Q: The target is a DUF2917 domain-containing protein from Burkholderiales: MPARRHQEHTMLIDVPRTRLLLQRGQISRLPEARATHLCSASGTLWITIDHDSRDIVLEPGQCFVVQTDEAVTVSALSGPAVLDLRPAAAGARQ

The starting antibody Fv is: VH: QVQLVQSGAEVKKPGSSVKVSCKASGYTFTNYFSSWVRQAPGQGLEYLGIILPLYLLINYNEKFKGRVTITADKSTSTAYMELSSLRSEDTAVYYCARDNTGSSGDDYYDNVWGQGTMVTVSS VL: DVVMTQSPLSLPVTLGQPASISCRSSQSFDDEDALRFFYWFQQRPGQSPRRLIYEASKLDSGVPDRFSGSGSGTDFTLKISRVEAEDVGVYYCMQLLNNQGTFGQGTKLEIK

The two are predicted to dock like this:
């Protein structure tokens, strides 16, 4: 039997990552994504932002940082794609 | 201990709305998916939708287009499900659950369900 | 929409005998990432549902090892090697691709 992590809440400094599998033509809408890194782990992602005329395309390994409070829409452009959501890097002092 | 406690039973008239609450404790609420599922008397489970509060990432069952709204209050660790334009067919027990859907491979967390909220829609 | 079709819908089983429940998905689960979104649930009479199997084949904590899940593509199976009285209830397959969930119709397991 796998050991269960008994103290989930004690992992205070790690911010969770979210990975979404999008099929071709499926979308994910993110109304509160400011400062989030949107990355393609695989496949091609299409990103649009409300009130912004840009079409942002991510190939695998590319990321886009949301710099607005406007809602973001992510879709799989030409086949299945995996979207990684990473919160803004903790601004760790260097 | 991880726990989900739902609001009490409700009796509603057709055409009205109901808002069911689900208060989480024992874990970092914003970091986990909360899902909503219903079960009409004598029937199977029916998925309503899911929320990840950290990003307000929300997906709904297309069957309920425009009638279901899922929200979260981060300050009170509470998820909400509101169903509008109620019909007699909406009579069901409504469940919330914590799930680790979409999490990367090594992160196992227990699946935890609320106790259920009976919503009765009758004239 | 992804449709999940279970068979059988009613499963009377003699105590101590094996049971097998099939689930067919209208959407193919083509790789390990997709399999992460396939689940089995149990609902005992009068109780909230409980997840039994995650990632198609992995047992949830506290689930007896007489339960097993298998499958890929469109065809999945839940097996109970020796049915016990506490296994009475309804079993559901469930998928959550793109955070858009669908349950199967349910299979009611009864001791005959």
């Amino acid at each position: 039997m796998p050991a269960r992590r008994h103290q989930e809440h004690t992992m205070l400094i790690d911010v969770p990552r979210t990975r979404l599998l999008l099929q071709r033509g499926q979308i994910s809408r993110l109304p509160e994504a400011r400062a989030t890194h949107l990355c393609s782990a695989s496949g091609t992602l299409w990103i649009t932002i409300d009130h912004d005329s840009r079409d942002i395309v991510l190939e695998p390994g590319q990321c886009f940082v949301v710099q607005t409070d406007e809602a973001v829409t992510v879709s799989a452009l030409s086949g299945p794609a995996v979207l990684d959501l990473r919160p803004a890097a903790a601004g760790a002092r260097q | 201990q991880v726990q989900l406690v739902q609001s009490g039973a409700e009796v509603k008239k057709p055409g009205s709305s109901v808002k069911v609450s689900c208060k989480a404790s024992g874990y970092t609420f914003t970091n986990y998916f909360s899902s909503w599922v219903r079960q009409a008397p004598g029937q199977g489970l029916e998925y309503l939708g899911i929320i990840l509060p950290l990003y307000l990432l929300i997906n709904y069952n297309e069957k309920f287009k425009g009638r279901v709204t899922i929200t979260a209050d981060k300050s009170t660790s509470t998820a909400y499900m509101e169903l509008s334009s109620l019909r007699s067919e909406d009579t069901a027990v409504y469940y919330c659950a914590r799930d680790n859907t979409g999490s990367s491979g090594d992160d196992y967390y227990d699946n935890v369900w609320g106790q259920g909220t009976m919503v009765t829609v009758s004239s | 929409d992804v449709v999940m079709t279970q068979s059988p819908l009613s499963l009377p089983v003699t105590l101590g005998q094996p049971a097998s429940i099939s689930c067919r998905s209208s959407q193919s689960f083509d790789d390990e990432d997709a399999l992460r979104f396939f689940y089995w649930f149990q609902q005992r009479p009068g109780q909230s549902p409980r997840r039994l199997i995650y990632e198609a084949s992995k047992l949830d904590s506290g689930v007896p090892d007489r339960f097993s899940g298998s499958g890929s593509g469109t065809d999945f199976t839940l097996k109970i090697s020796r049915v016990e009285a506490e296994d009475v209830g309804v079993y559901y397959c469930m998928q959550l691709l793109n955070n858009q969930g669908t349950f199967g119709q349910g299979t009611k397991l009864e001791i005959k």

Where do they meet?

A: Mainly along the target's strands and nearby loops. In CDR-H2, VH Y55 rests against target T36 and L85, L56 against P31 and E32, and L57 against L20 and L30. VH F33 and L52 meet target T18, and VH K74 forms a salt bridge with target E32. VL F37 covers target L21, and VL N98 meets target Q23 and Q26.

The structures here are modeled, so every binding effect is a prediction rather than a measurement. Numbering runs sequentially along each chain, and each variant is compared with its parent, the best design so far.

Q: Is the VH Y55→F/L57→Q variant predicted to bind more strongly?

A: No, it is predicted to bind far more weakly. It has no reliable placement on the target, so its contacts are unknown. Phenylalanine removes a hydroxyl near target T36 and L85, while glutamine brings a polar amide to the hydrophobic patch of target L20 and L30. Either could be costly.

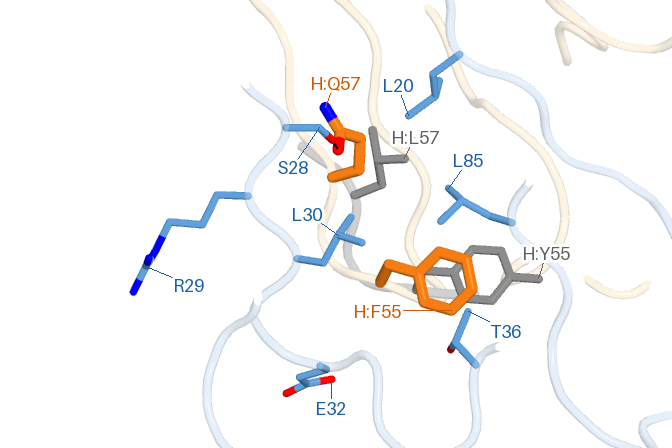
VH Y55→F/L57→Q near target L20, L30, T36 and L85, with old side chains gray, new ones orange and target residues blue. Throughout, dashed lines are the polar contacts of just the one model drawn; the description keeps to bonds found in a majority of the models.

Q: In what direction, if any, would VH Y55→M/D110→W move binding?

A: Sharply downward, in the prediction, and no dependable complex emerges. Flexible methionine may substitute poorly for a flat ring against target T36 and L85. VH D110 has no stable target contact, but a bulky tryptophan there could disturb CDR-H3.

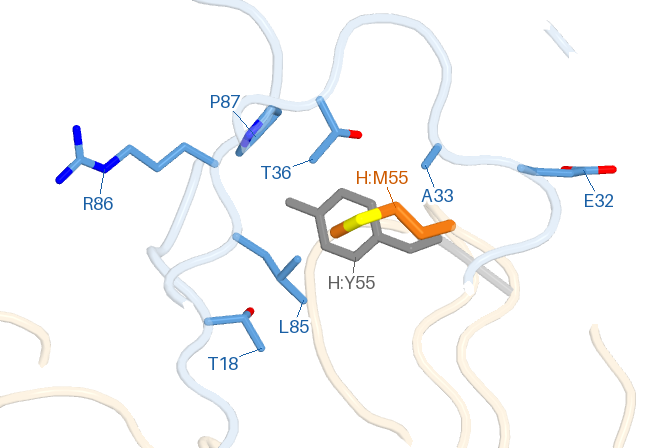
VH Y55→M beside target E32, T36 and L85.

Q: For VH Y32→N/L52→N/Y55→L, which way does binding go?

A: Predicted binding deteriorates greatly, leaving the bound arrangement uncertain. VH Y32 has no lasting contact to lose, but position 52 turns polar beside target T18 and position 55 gives up its ring. Lost CDR-H2 packing is a plausible cause.

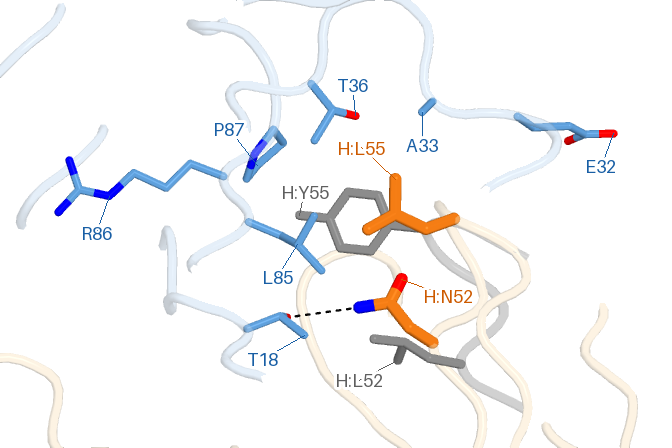
VH L52→N/Y55→L with target T18, T36 and L85.

Q: Would VH G26→N/Y32→N be worth keeping?

A: Not especially; computed binding barely changes, although the antibody shifts. VH G26 only grazes target H9, and neither asparagine finds a steady partner. Since Y32→N is tolerated here, the previous loss more likely comes from the CDR-H2 replacements.

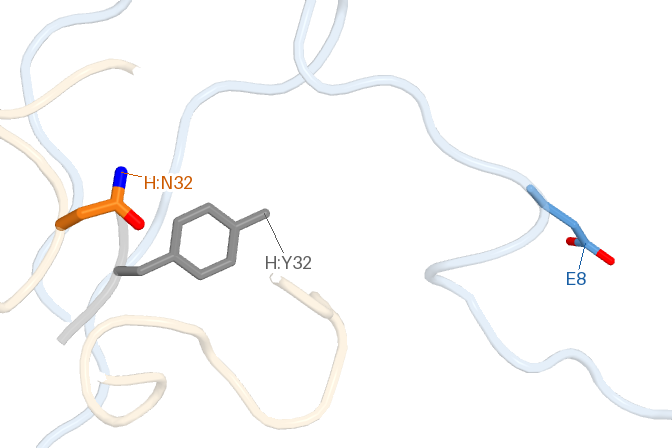
VH Y32→N shown with target E8.

Q: Can VH N31→V/VL S61→R be regarded as beneficial?

A: No, it is predicted to be inconsequential. VH N31 touches target P16, and valine adds target V15 as the antibody repositions. That nonpolar match brings no evident gain. VL position 61 holds no stable contact with either side chain.

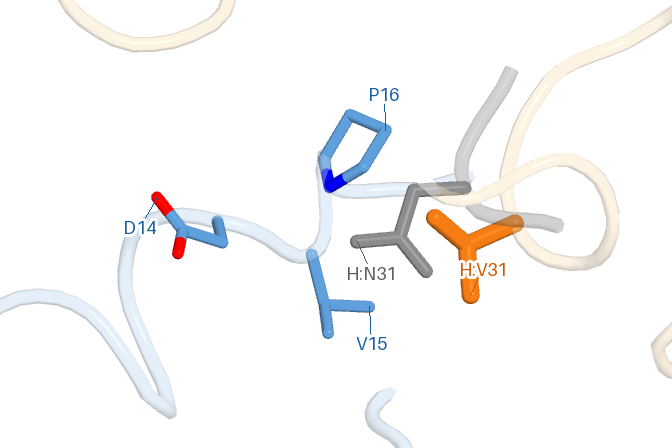
VH N31→V beside target D14, V15 and P16.

Q: What is the expected outcome of VH L56→F/D110→I?

A: Probably unchanged binding. Leucine lies against target P31 and E32, whereas phenylalanine keeps only E32, and VH position 110 remains unengaged. Leucine's contact with the proline therefore seems dispensable.

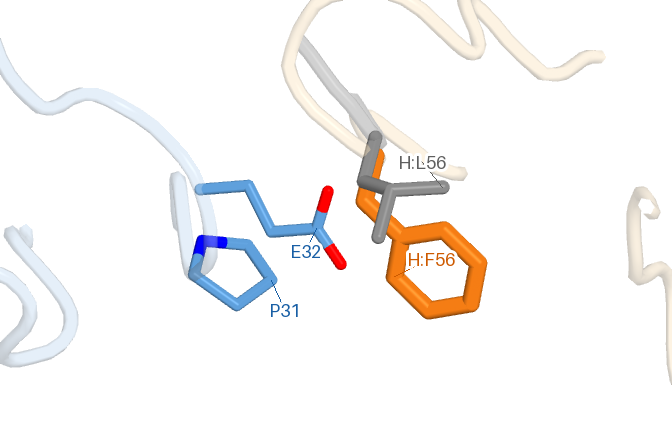
VH L56→F next to target P31 and E32.

Q: Is VH Y55→W/VL Q27→H predicted to strengthen binding?

A: No, predicted binding is comparable. With some movement of the antibody, tryptophan retains tyrosine's packing against target T36 and L85, hydrogen-bonds to T36 and reaches R86 and P87. A large aromatic with a hydrogen-bond donor may be what this position needs. VL position 27 just brushes target Q23 either way.

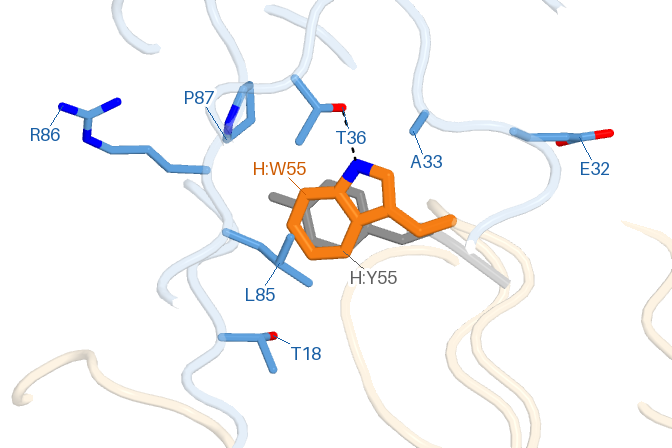
VH Y55→W among target T36, L85, R86 and P87.

Q: Which way, if any, would VH L54→F/Y109→F/VL S61→T move binding?

A: Modeled binding stays put. Unlike the leucine, VH F54 reaches target P16 and P87, and VH Y55 now touches P16 and hydrogen-bonds to its backbone. The other replaced positions make no steady contact before or after. The added contacts leave the flat outcome unexplained.

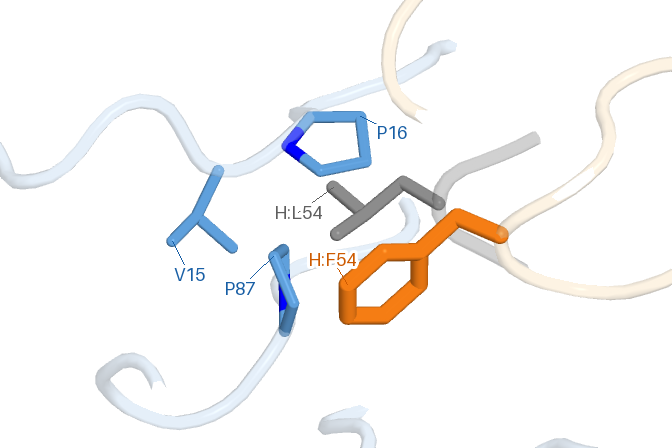
VH L54→F with target V15, P16 and P87.

Q: For VH L56→G/Y109→K, what is the direction of any change?

A: Upward: predicted binding improves, and this variant becomes the parent. Glycine only skims target P31 and E32, where leucine sits against them, and VH position 109 remains without a partner, so these contacts don't explain the gain. Glycine may let CDR-H2 settle closer, since VH Y55 now shares a backbone hydrogen bond with target E32. The lysine could also contribute indirectly.

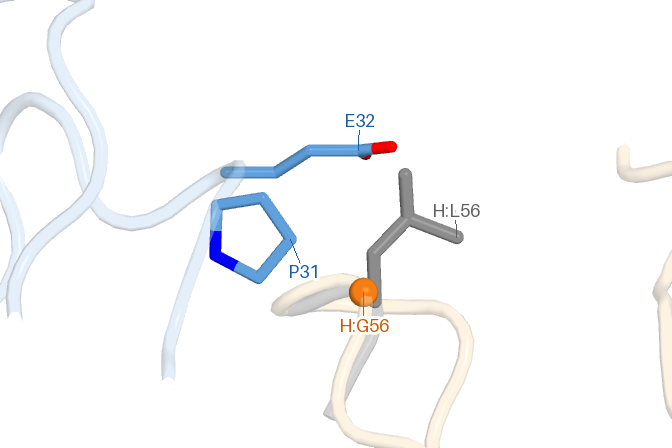
VH L56→G beside target P31 and E32.

Q: If VH Y32→F/D107→H/VL N98→K were adopted, would it be worth keeping?

A: No, predicted binding declines, and the complex cannot be placed with confidence. In this parent, VL N98 hydrogen-bonds to the backbone of target L21, L22 and Q23, and also to Q26. A long, charged lysine is unlikely to reproduce a compact amide's share of that network. VH Y32 rests on target P16 and VH D107 grazes it, so those replacements may matter too.

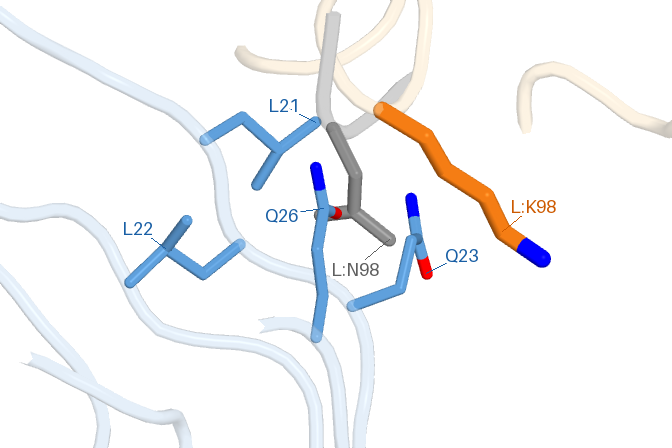
VL N98→K with target L21, L22, Q23 and Q26.

Q: Does VH Y32→F/S104→A benefit engagement of the target?

A: No, its computed effect is negligible. VH position 32 loses its contact with target P16. Alanine settles against target R19, whereas serine only brushes P16 and R17. Unless these effects cancel, Y32→F is tolerated, which points to VH D107→H or VL N98→K in the previous variant.

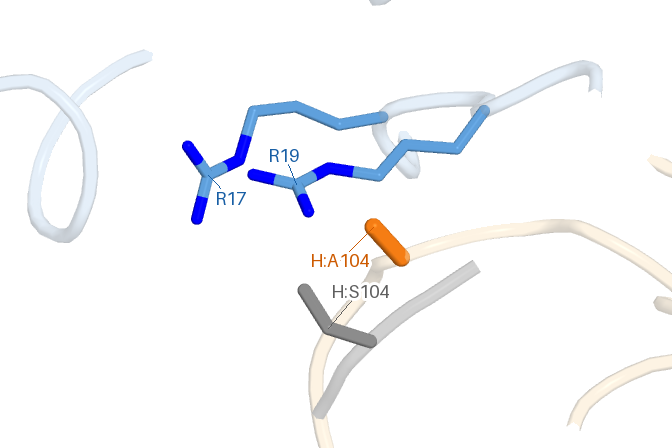
VH S104→A near target R17 and R19.

Q: What should be expected from VH Y55→F/I58→P/G102→F?

A: Probably much diminished binding, with no trustworthy bound structure. The parent pairs backbones between VH Y55 and target E32, and between VH G102 and target R19. VH I58 has no steady contact, but proline could distort CDR-H2, while replacing glycine could crowd CDR-H3. Y55→F again accompanies a large loss, though never alone.

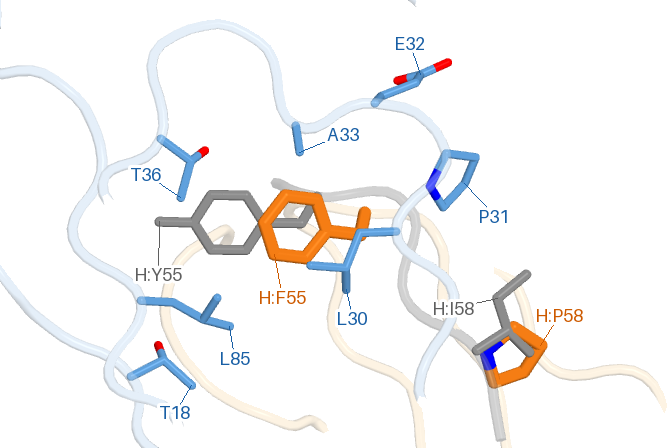
VH Y55→F/I58→P with target L30, E32, T36 and L85.

Q: Is the VH S103→V/VL L97→V variant predicted to bind more strongly?

A: Yes, it is predicted to bind far more strongly and becomes the parent. VH position 103 touches target P16 as before. VL V97 keeps leucine's contact with target L21 and adds Q23, which VL Q27 now also lies against and hydrogen-bonds to. VH F33 takes over from VH L57 on target L20, and VL N98 loses its bond to target Q26. A better fit around Q23 may outweigh the losses, but neither valine can be credited separately.

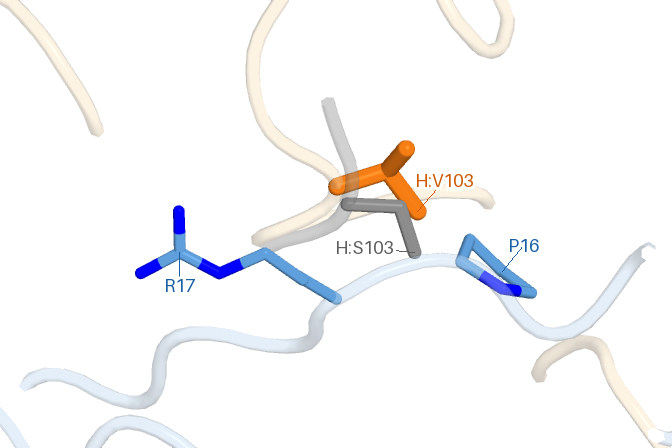
VH S103→V beside target P16 and R17.

Q: In what direction, if any, would VH G56→V/VL F29→L/N99→S take binding?

A: Steeply downward, as modeled. VL F29 spans target L21, Q23 and P80, while leucine reaches only L21. VL N99 contacts target L20 and hydrogen-bonds to S28, but the shorter serine merely grazes L20 and L21. VH V56 presses on target P31 and E32 where glycine hardly does, and the neighboring backbone bond to E32 disappears. Bonds from VL Q27 to target Q23 and VL D33 to target S42 also go, so the damage may be shared.

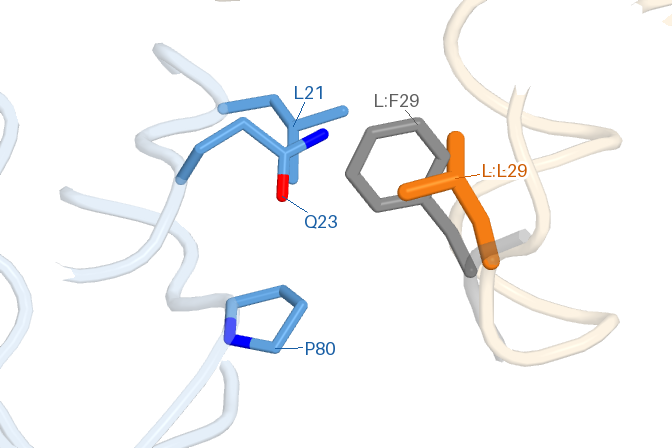
VL F29→L with target L21, Q23 and P80.

Q: For VH V103→S/VL D33→E/A34→M, which way does binding go?

A: Upward: computed binding improves, making this the parent. VL M34 reaches target L21 and P80, a nonpolar surface that alanine leaves unengaged. VL E33 trades aspartate's hydrogen bond to target S42 for packing against A41 and S42, keeping V82. Longer side chains seem to suit this area, although VL F29 releases target Q23 and P80, and VL Q27 loses its packing against Q23.

The restored VH S103 leaves target P16 and only brushes R19, but R19 gains a salt bridge with VH D107 and a hydrogen bond to the VH G102 backbone. VH L57 also returns to target L20. Valine at VH 103 thus looks unnecessary in this setting.

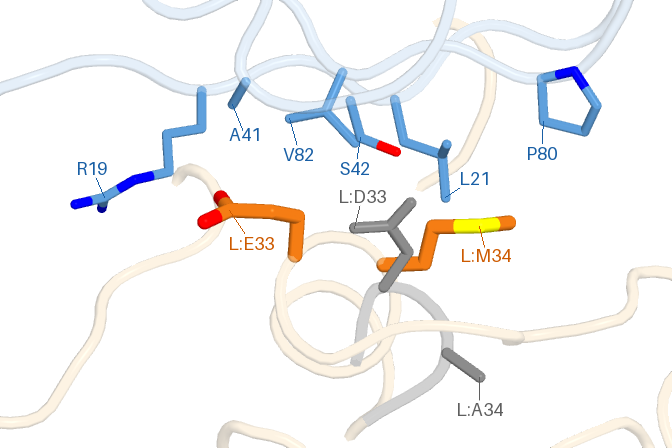
VL D33→E/A34→M among target L21, A41, S42, P80 and V82.

Q: Would VH F33→A/D107→Y/VL N99→L be worth adopting?

A: No, predicted binding falls greatly. Alanine gives up the ring's contacts with target T18 and L20, tyrosine loses the salt bridge to target R19, and leucine keeps target L20 but cannot hydrogen-bond to S28. The antibody shifts, and VH L57, K74 and G102 also lose interactions. New contacts, including a salt bridge from VL E33 to target R19, apparently fail to compensate.

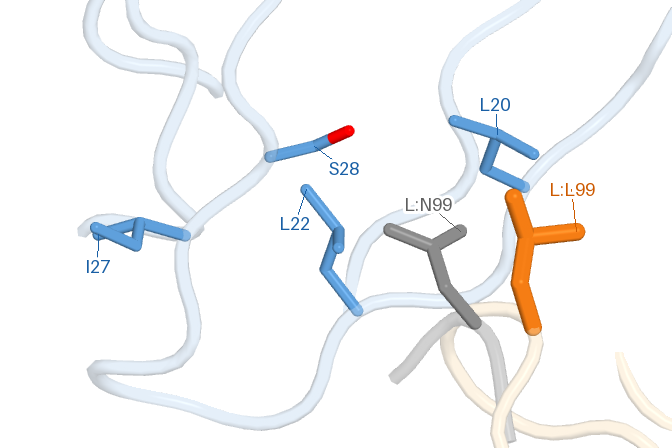
VL N99→L near target L20, L22, I27 and S28.

Q: Can VH Y32→H/T101→L/VL N98→H be considered beneficial?

A: No, it is predicted to be strongly detrimental. VH position 32 loosens from target P16, and position 101 loses its backbone pairing with target R19. VL H98 keeps the backbone bond to target L21 but abandons Q23 for L22 and I27. VH F33 leaves target L20 and VL N99 loses its bond to target S28, although VL E33 gains a salt bridge to R19. The larger side chains at VH 101 and VL 98 may disrupt the close fit along this strand.

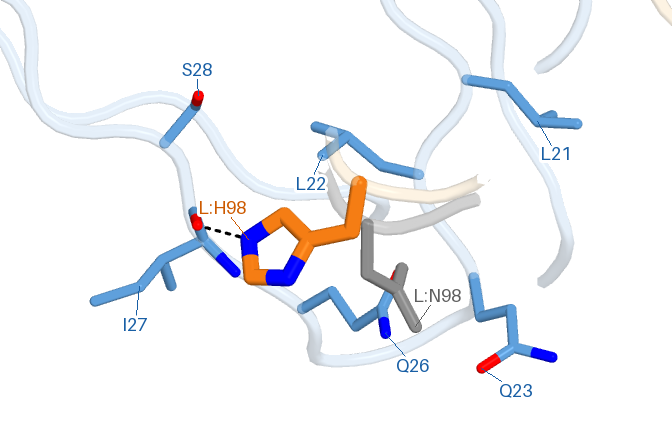
VL N98→H with target L21, Q23, Q26 and I27.

Q: Which design comes out best overall?

A: The one carrying VH L56→G/Y109→K and VL D33→E/A34→M/L97→V, with VH position 103 back at serine. It is predicted to bind far better than the start: VH: QVQLVQSGAEVKKPGSSVKVSCKASGYTFTNYFSSWVRQAPGQGLEYLGIILPLYGLINYNEKFKGRVTITADKSTSTAYMELSSLRSEDTAVYYCARDNTGSSGDDYKDNVWGQGTMVTVSS VL: DVVMTQSPLSLPVTLGQPASISCRSSQSFDDEEMLRFFYWFQQRPGQSPRRLIYEASKLDSGVPDRFSGSGSGTDFTLKISRVEAEDVGVYYCMQLVNNQGTFGQGTKLEIK

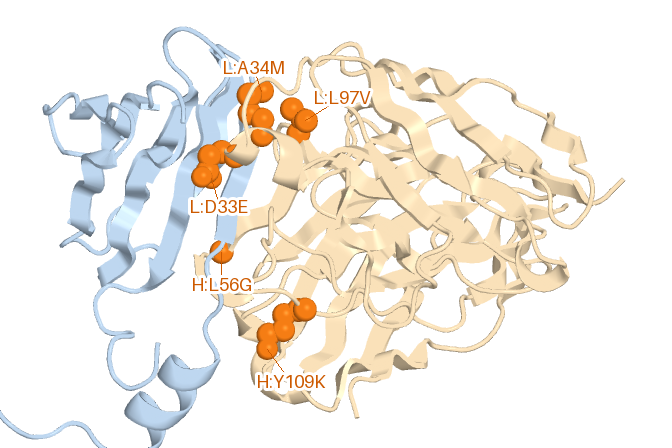
The whole final complex, with the target pale blue, the antibody pale orange and side chains that differ from the start as orange spheres.

Q: What does this target want from a binder?

A: The predictions favor a close fit along target T18 to Q23. That means backbone hydrogen bonds from VH T101 and G102 to target R19, an acid at VH 107 for its charge, and compact amides at VL 98 and 99 for target Q23 and S28. Nonpolar cover comes from VH F33, L52 and L57 around target T18 and L20, and from VL F29, M34, F37 and V97 around target L21. On the flanks, they favor tyrosine or tryptophan at VH 55, glycine at VH 56, lysine at VH 74 opposite target E32, and glutamate at VL 33.

They disfavor variants that shrink the contacting aromatics, make VH 52 or 57 polar, or replace the VL 98 and 99 asparagines, and extra contacts near target P16 bring no evident benefit. Because the replacements come in combinations, each single-position preference remains an inference.